Mutations at the interface between an antibody Fv and a UPF0033 domain

The surface covered by the binder lay across several strands of the target, a neighbouring helix and the loops around them, extending to the C-terminal end of the chain. The target was a UPF0033 domain-containing protein from Sulfolobaceae, and the binder was an antibody Fv. All structures and binding effects described here were computed, not measured.

Target sequence: MKIVVDLIGLCCSVPQMIVYSKLKKMKDTDLLEIIVEKNSSQDRDVINVIQHFNVYVETEFLDDKVIYRVRKMT

Starting Fv: VH: QVQLVESGGGVVQPGRSLRLSCAASGFTFSSYRMHWVRQTTGKGLEWVAIISFKGSRKYYADSVKGRLTISRDNSKNTLYLQMNSLRVEDTALYYCARDDPNAPGSTTPFDIWGQGTMVTVSS VL: DIQMTQSPSTLSASVGDRVTITCRASQSITNLLAWYQQKPGKAPNLLIYKASNLQSGVPSRFSGSGSGTEFTLTISSLQPDDFATYYCQQHLGLATFGQGTRVEIK

Predicted complex (target, then binder):
Amino acid sequence: MKIVVDLIGLCCSVPQMIVYSKLKKMKDTDLLEIIVEKNSSQDRDVINVIQHFNVYVETEFLDDKVIYRVRKMT
Amino acid sequence: QVQLVESGGGVVQPGRSLRLSCAASGFTFSSYRMHWVRQTTGKGLEWVAIISFKGSRKYYADSVKGRLTISRDNSKNTLYLQMNSLRVEDTALYYCARDDPNAPGSTTPFDIWGQGTMVTVSS
Amino acid sequence: DIQMTQSPSTLSASVGDRVTITCRASQSITNLLAWYQQKPGKAPNLLIYKASNLQSGVPSRFSGSGSGTEFTLTISSLQPDDFATYYCQQHLGLATFGQGTRVEIK
Repeated sequence: MKIVVDLIGLCCSVPQMIVYSKLKKMKDTDLLEIIVEKNSSQDRDVINVIQHFNVYVETEFLDDKVIYRVRKMT
Repeated sequence: QVQLVESGGGVVQPGRSLRLSCAASGFTFSSYRMHWVRQTTGKGLEWVAIISFKGSRKYYADSVKGRLTISRDNSKNTLYLQMNSLRVEDTALYYCARDDPNAPGSTTPFDIWGQGTMVTVSS
Repeated sequence: DIQMTQSPSTLSASVGDRVTITCRASQSITNLLAWYQQKPGKAPNLLIYKASNLQSGVPSRFSGSGSGTEFTLTISSLQPDDFATYYCQQHLGLATFGQGTRVEIK
């Protein structure tokens, strides 16, 4: 199932807590699409969370945002 | 000692197939994601494919999708690359590589490499 | 795609010199950058991961720094064993490598 997580405009610890929760609940066939503000602390914090999970990540860079497309590697 | 040894390279004509093998020893093979990486003098190092611990998940560089297939046999500690519809631009030295399961992002650093097996695709 | 650009392409140096190699990413990769050393006829050897973490067994004269888009590998005092080609690799997404920097004897 495709799950879209739009984090644009969220601040502080909220983005990483949402991403952690989504990754923890992620099923083997899910595609998790994470949208962040480009070149932001949100971007850095989300990447740090993703790295704790056994996943495959593709990136799409837009003018003002980045889309991380995350799939399980189990 | 930890070791990866590639084999199966050779000289083939465009459109033909090859199967590369990578024999692993000295570590628990089934606990590691594995990769193929290739190298040419013109393009340098290029990541090719990744396979999950159990072999159920596989992802490829766009340049090889639909033509190359990564697989593994954990009972034989062996990684494979099936190469179909070979093109001249697939000419390269092909390495198998191990990543670190404790840093599981999309791709991790490759801490162990084999010596490589040469694939030459020419008319 | 995250493109990695190294400079210089070739560097001439003497034993004992301080050597600095630069790697730039086309997009921010945070600190997810690795450095490799490769000698002729050999596979690449991992030196540094996550920009500044020295791989086990790598001499302390090697160090790495940087974050975001700009990264450096430094060899504080070049040794004869250090004449080789060096590659950076981002490990945020689909692995991409710099084109390499060849370190030669002056």

Residues were numbered sequentially along each chain, not by an antibody scheme; binder residues are marked VH or VL. In the starting model, VH R33 of CDR-H1 and VH I50, S52, R57 and Y59 of CDR-H2 gathered around target M73. VL L32 and L92 met the target helix at Q51 and I47, respectively, and both chains touched target Y56. This Fv was the first working design, the best so far, on which each mutation was made and against which it was judged.

With VL L32Q, in CDR-L1, the complex was predicted to form less readily. Leucine had rested against target Q51, whereas glutamine made a hydrogen bond to it. Polar groups must shed water to pair, and the new bond apparently did not repay the loss of nonpolar packing.

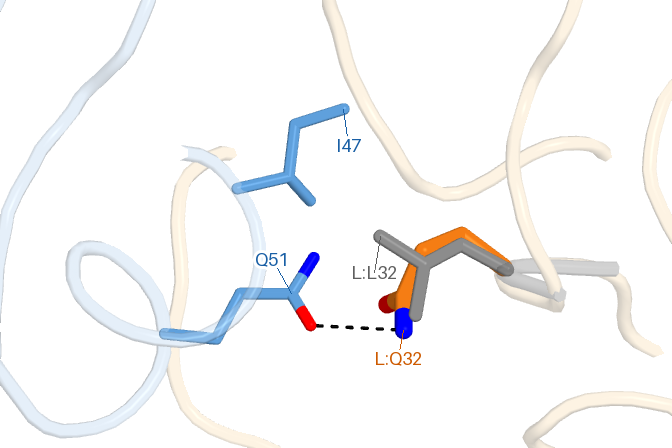
VL L32Q is shown with the old side chain in gray, the new one in orange and target I47 and Q51 in blue. These views use one predicted model apiece and draw its polar contacts as dashes; only those that persist from model to model count as bonds in the text.

Given VL G93V, predicted binding dropped. This CDR-L3 glycine had only grazed target V57, while valine lay against both V57 and T59. The added contact did not explain the result, although the loop may have needed the backbone freedom of glycine.

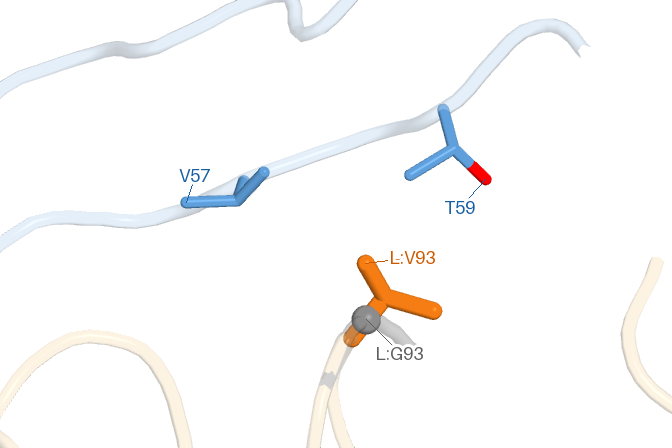
VL G93V is shown beside target V57 and T59.

The VH P104G mutant had enhanced predicted binding and became the working design. Neither residue at this CDR-H3 position made much contact with target Q51. Nearby, however, VH S106 gained a hydrogen bond and packing with Q51, and framework residue VH W47 came against target Y56. Removing the rigid proline ring probably let the loop settle more closely on the helix.

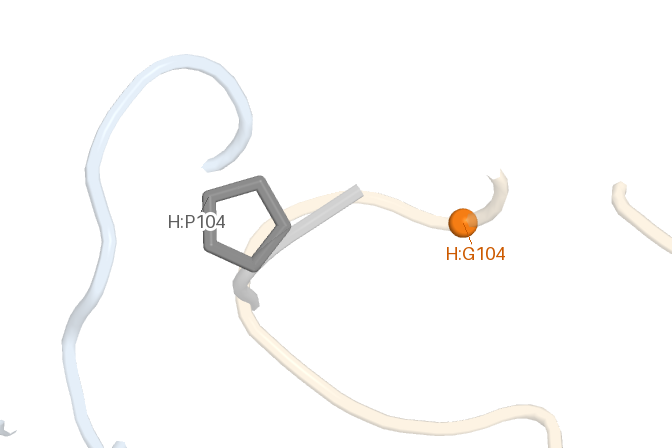
VH P104G is shown with the old binder laid onto the new pose.

When the Fv carried VH R33D, the complex was expected to form far less readily. Arginine had hydrogen-bonded to target N54 and lain against M73; with aspartate, the Fv could not be placed reliably. A short, acidic side chain presumably supplied neither the reach nor the hydrogen-bond donors of arginine.

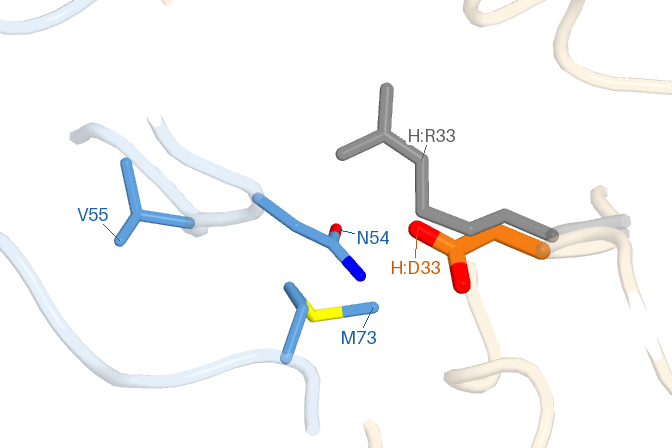
VH R33D is laid onto the earlier design's pose, with target N54, V55 and M73.

With VH R33W, computed binding fell steeply, and no dependable binding orientation emerged. Tryptophan offered ample surface for target M73, but its rigid ring was probably unable to combine that packing with arginine's hydrogen bond to N54.

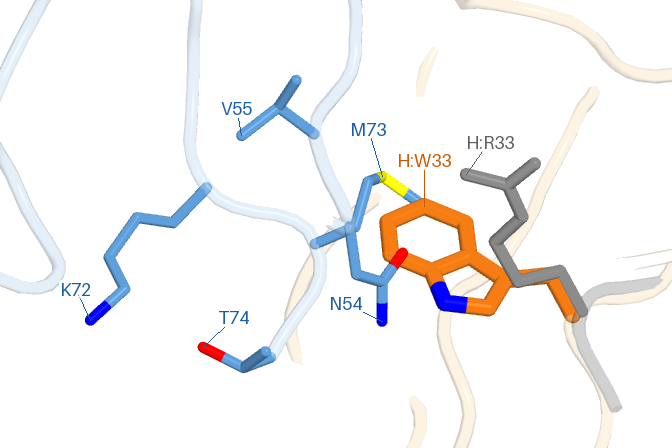
VH R33W is laid onto the earlier design's pose, among target N54, V55, K72, M73 and T74.

In the VH Y59R mutant, predicted binding was roughly preserved, and the working design was kept. Tyrosine had contacted target Y56, R71 and M73 and bonded to the backbone of K72. Arginine still met Y56 and R71 and formed a salt bridge with target E58, but brought its charge close to that of R71. Elsewhere, CDR-H2 gained contacts with target T74, while hydrogen bonds to N54 and D28 and the VH W47 contact were lost. The gains and losses seemed to cancel.

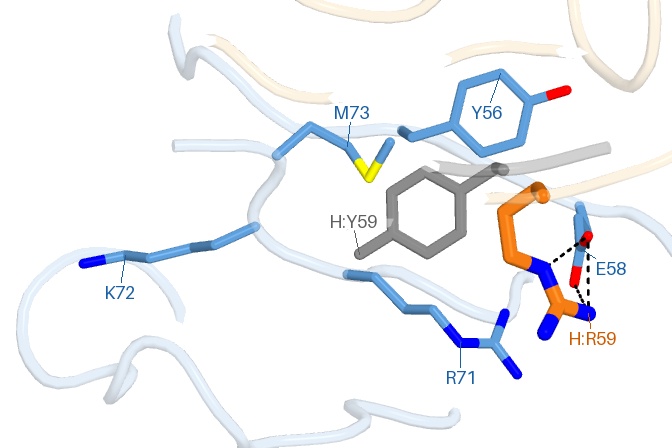
VH Y59R is shown with target Y56, E58, R71, K72 and M73.

With VH Y59E, the complex was modelled as forming less readily. Of the tyrosine's contacts, glutamate kept only that with target Y56, and its carboxylate sat near target E58. Repulsion between the two acids was a likely cost, and a backbone hydrogen bond between VH S106 and target Q51 also disappeared.

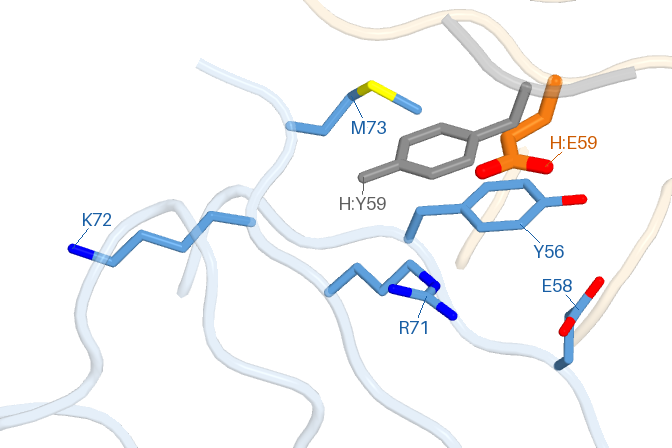
VH Y59E is shown among target Y56, E58, R71, K72 and M73.

Given VH R33E, predicted binding dropped sharply, and the position of the Fv became uncertain. Although longer than aspartate, glutamate likewise reversed the charge and lacked donors, so it probably could not stand in for arginine between target N54 and M73.

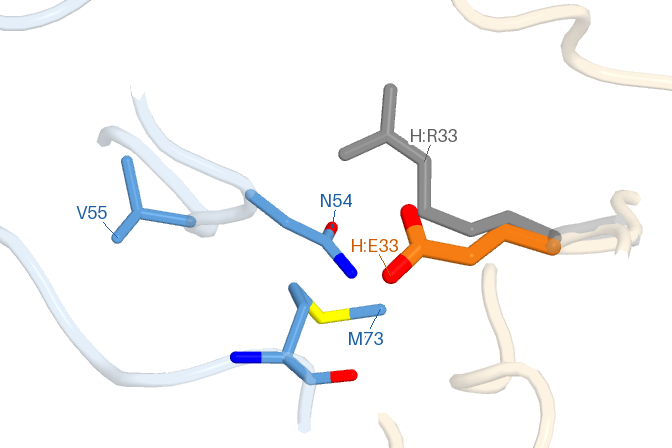
VH R33E is laid onto the earlier design's pose, with target N54, V55 and M73.

The VH S52T mutant had greatly diminished predicted binding. Serine had sat against target M73, and threonine yielded no trustworthy model of the complex. That one added methyl group did so much suggested a tightly confined site.

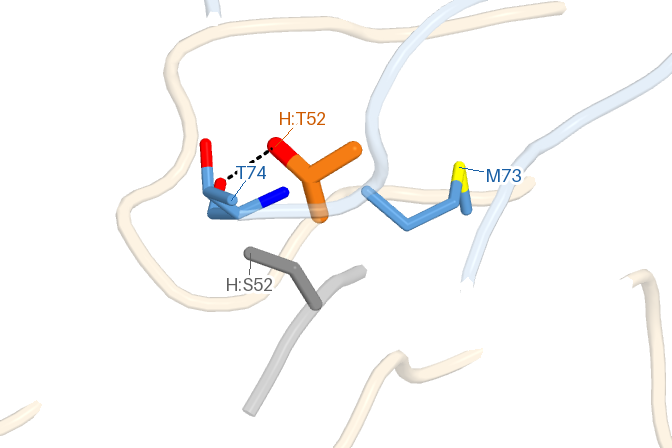
VH S52T is shown beside target M73 and T74.

With VL S28Y, in CDR-L1, the complex was predicted to form less readily. Serine had only brushed target N39 and F61, and tyrosine settled on N39. However, VH W47 left target Y56, and VH S106 lost part of its hold on Q51 while meeting V55. The peripheral gain may have come at the expense of the central fit.

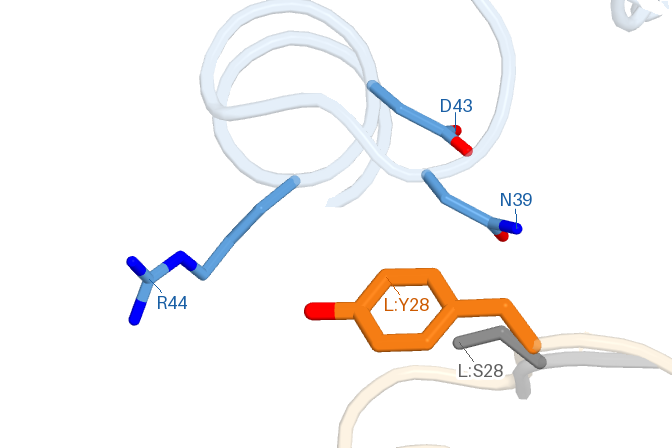
VL S28Y is shown with target N39, D43 and R44.

Given VH Y59A, predicted binding stayed about level, and the mutation was not carried forward. Alanine still touched target Y56 but gave up R71, K72 and M73, while VH F53 gained contacts with target N54 and T74 and the CDR-H3 bonds to Q51 rearranged. The tyrosine thus appeared dispensable despite its many contacts, which suggested that glutamate at this position had suffered from its charge more than from loss of the ring.

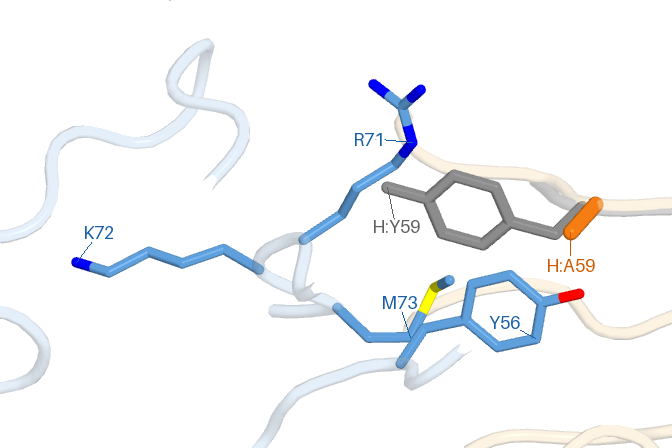
VH Y59A is shown with target Y56, R71, K72 and M73.

The VH S106V mutant had much weaker predicted binding. Serine had engaged target Q51 through side-chain and backbone hydrogen bonds as well as packing. Valine lost these and lay on target V57, which VH T107 no longer touched. The small hydroxyl side chain appeared to anchor CDR-H3 to the helix.

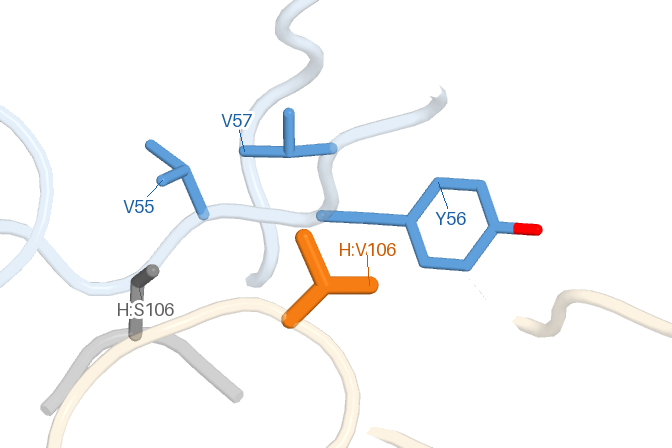
VH S106V is shown with target V55, Y56 and V57, the old binder laid onto the new pose.

With VH R33Y, the complex was expected to form far less readily and could not be modelled with confidence. Tyrosine can both pack and donate a hydrogen bond, but presumably not in the geometry that arginine presented to target N54 and M73.

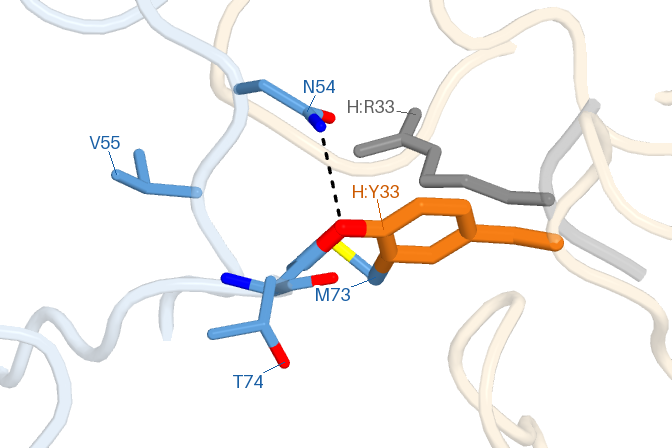
VH R33Y is shown with target N54, V55, M73 and T74.

Given VL L32F, computed binding dropped steeply. Phenylalanine kept leucine's contact with target Q51 and reached I47 too, but VH S106 lost packing and a backbone hydrogen bond with Q51, and VH T107 left V57. The larger ring may have crowded CDR-H3 where both chains shared one target residue.

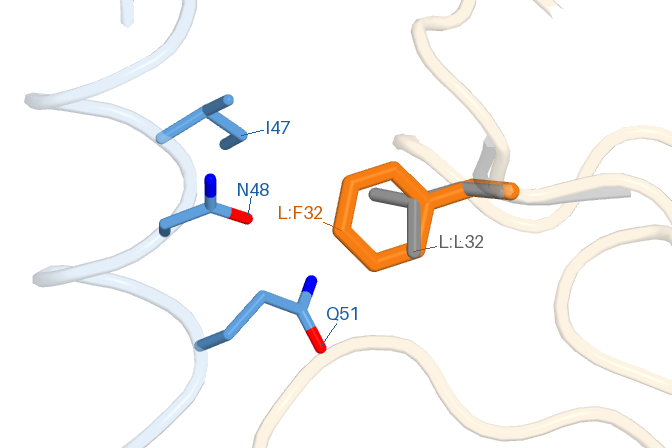
VL L32F is shown beside target I47, N48 and Q51.

The VL L94R mutant had enhanced predicted binding and became the working design, retaining VH P104G. Leucine at this CDR-L3 position had simply rested on target Y56 and E58. Arginine still lay along E58, formed a salt bridge with it and hydrogen-bonded to Y56. A long, basic side chain seemed a better match for this acidic, polar stretch of strand.

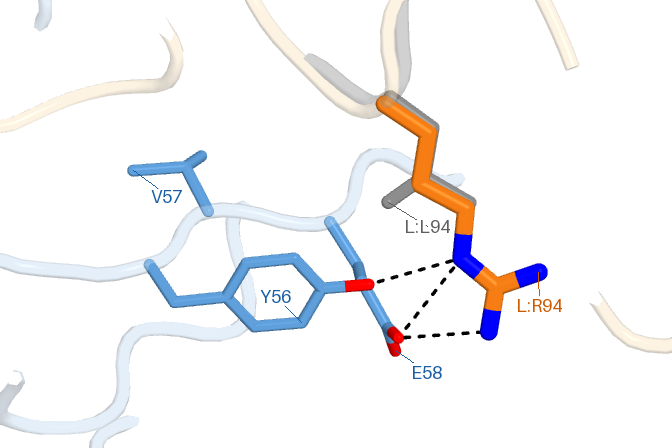
VL L94R is shown with target Y56, V57 and E58.

With VL L32G, the complex was predicted to form far less readily. Glycine scarcely reached target Q51, VH S106 lost its side-chain hydrogen bond to that residue, and VL L92 left target T59. Together with the glutamine and phenylalanine designs, this pointed to a need for a medium-sized nonpolar side chain.

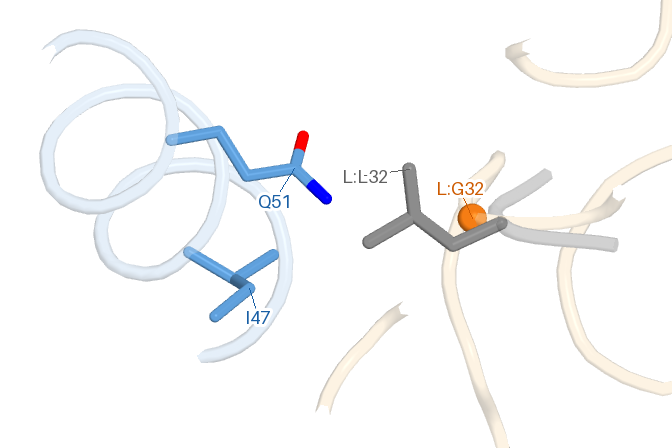
VL L32G is shown beside target I47 and Q51.

Given VH S52R, predicted binding fell sharply, and no reliable placement was found. As with threonine, the space that serine occupied beside target M73 was probably too small for the replacement.

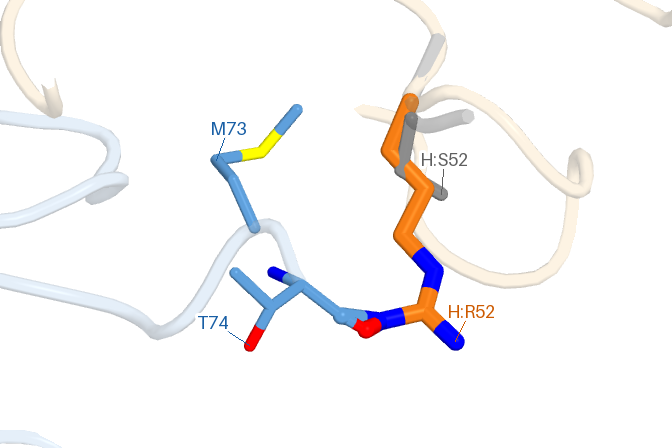
VH S52R is shown beside target M73 and T74.

The VH R33E mutation, now made on the working design that included VL L94R, greatly diminished predicted binding and again left the complex unresolved. In the working design, VH R33 had bonded to target N54 and the backbone of V55 while touching M73. The VL salt bridge evidently could not compensate for its loss.

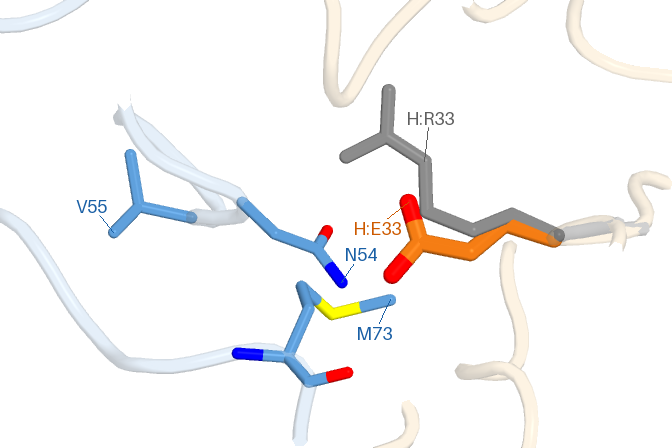
VH R33E is laid onto the earlier design's pose, beside target N54, V55 and M73.

The best design overall carried VH P104G and VL L94R. It was predicted to bind far better than the starting Fv, and its interface was modelled with confidence.

Final Fv: VH: QVQLVESGGGVVQPGRSLRLSCAASGFTFSSYRMHWVRQTTGKGLEWVAIISFKGSRKYYADSVKGRLTISRDNSKNTLYLQMNSLRVEDTALYYCARDDPNAGGSTTPFDIWGQGTMVTVSS VL: DIQMTQSPSTLSASVGDRVTITCRASQSITNLLAWYQQKPGKAPNLLIYKASNLQSGVPSRFSGSGSGTEFTLTISSLQPDDFATYYCQQHLGRATFGQGTRVEIK

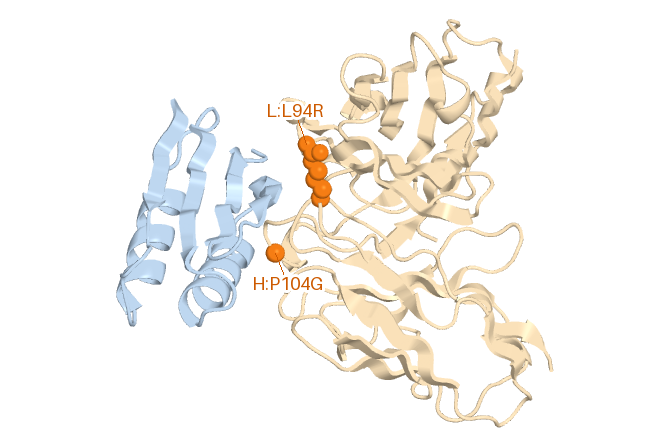
The whole final complex is shown with the target in pale blue, the binder in pale orange and the mutations VH P104G and VL L94R as orange spheres.

Around target M73, the predictions favored arginine at VH 33, bonding to target N54 and V55, and a small serine at VH 52. At target Q51 they favored leucine at VL 32 and a hydrogen-bonding serine at VH 106, helped by glycine at VH 104. At target Y56 and E58 they favored arginine at VL 94. VH 59 tolerated tyrosine, arginine or alanine, but not glutamate beside target E58. The changes to avoid were acidic or aromatic residues at VH 33, larger ones at VH 52, valine at VH 106, and altered size or polarity at VL 32. Added bulk at VL 28 or VL 93 was also disfavored, even though it created new contacts.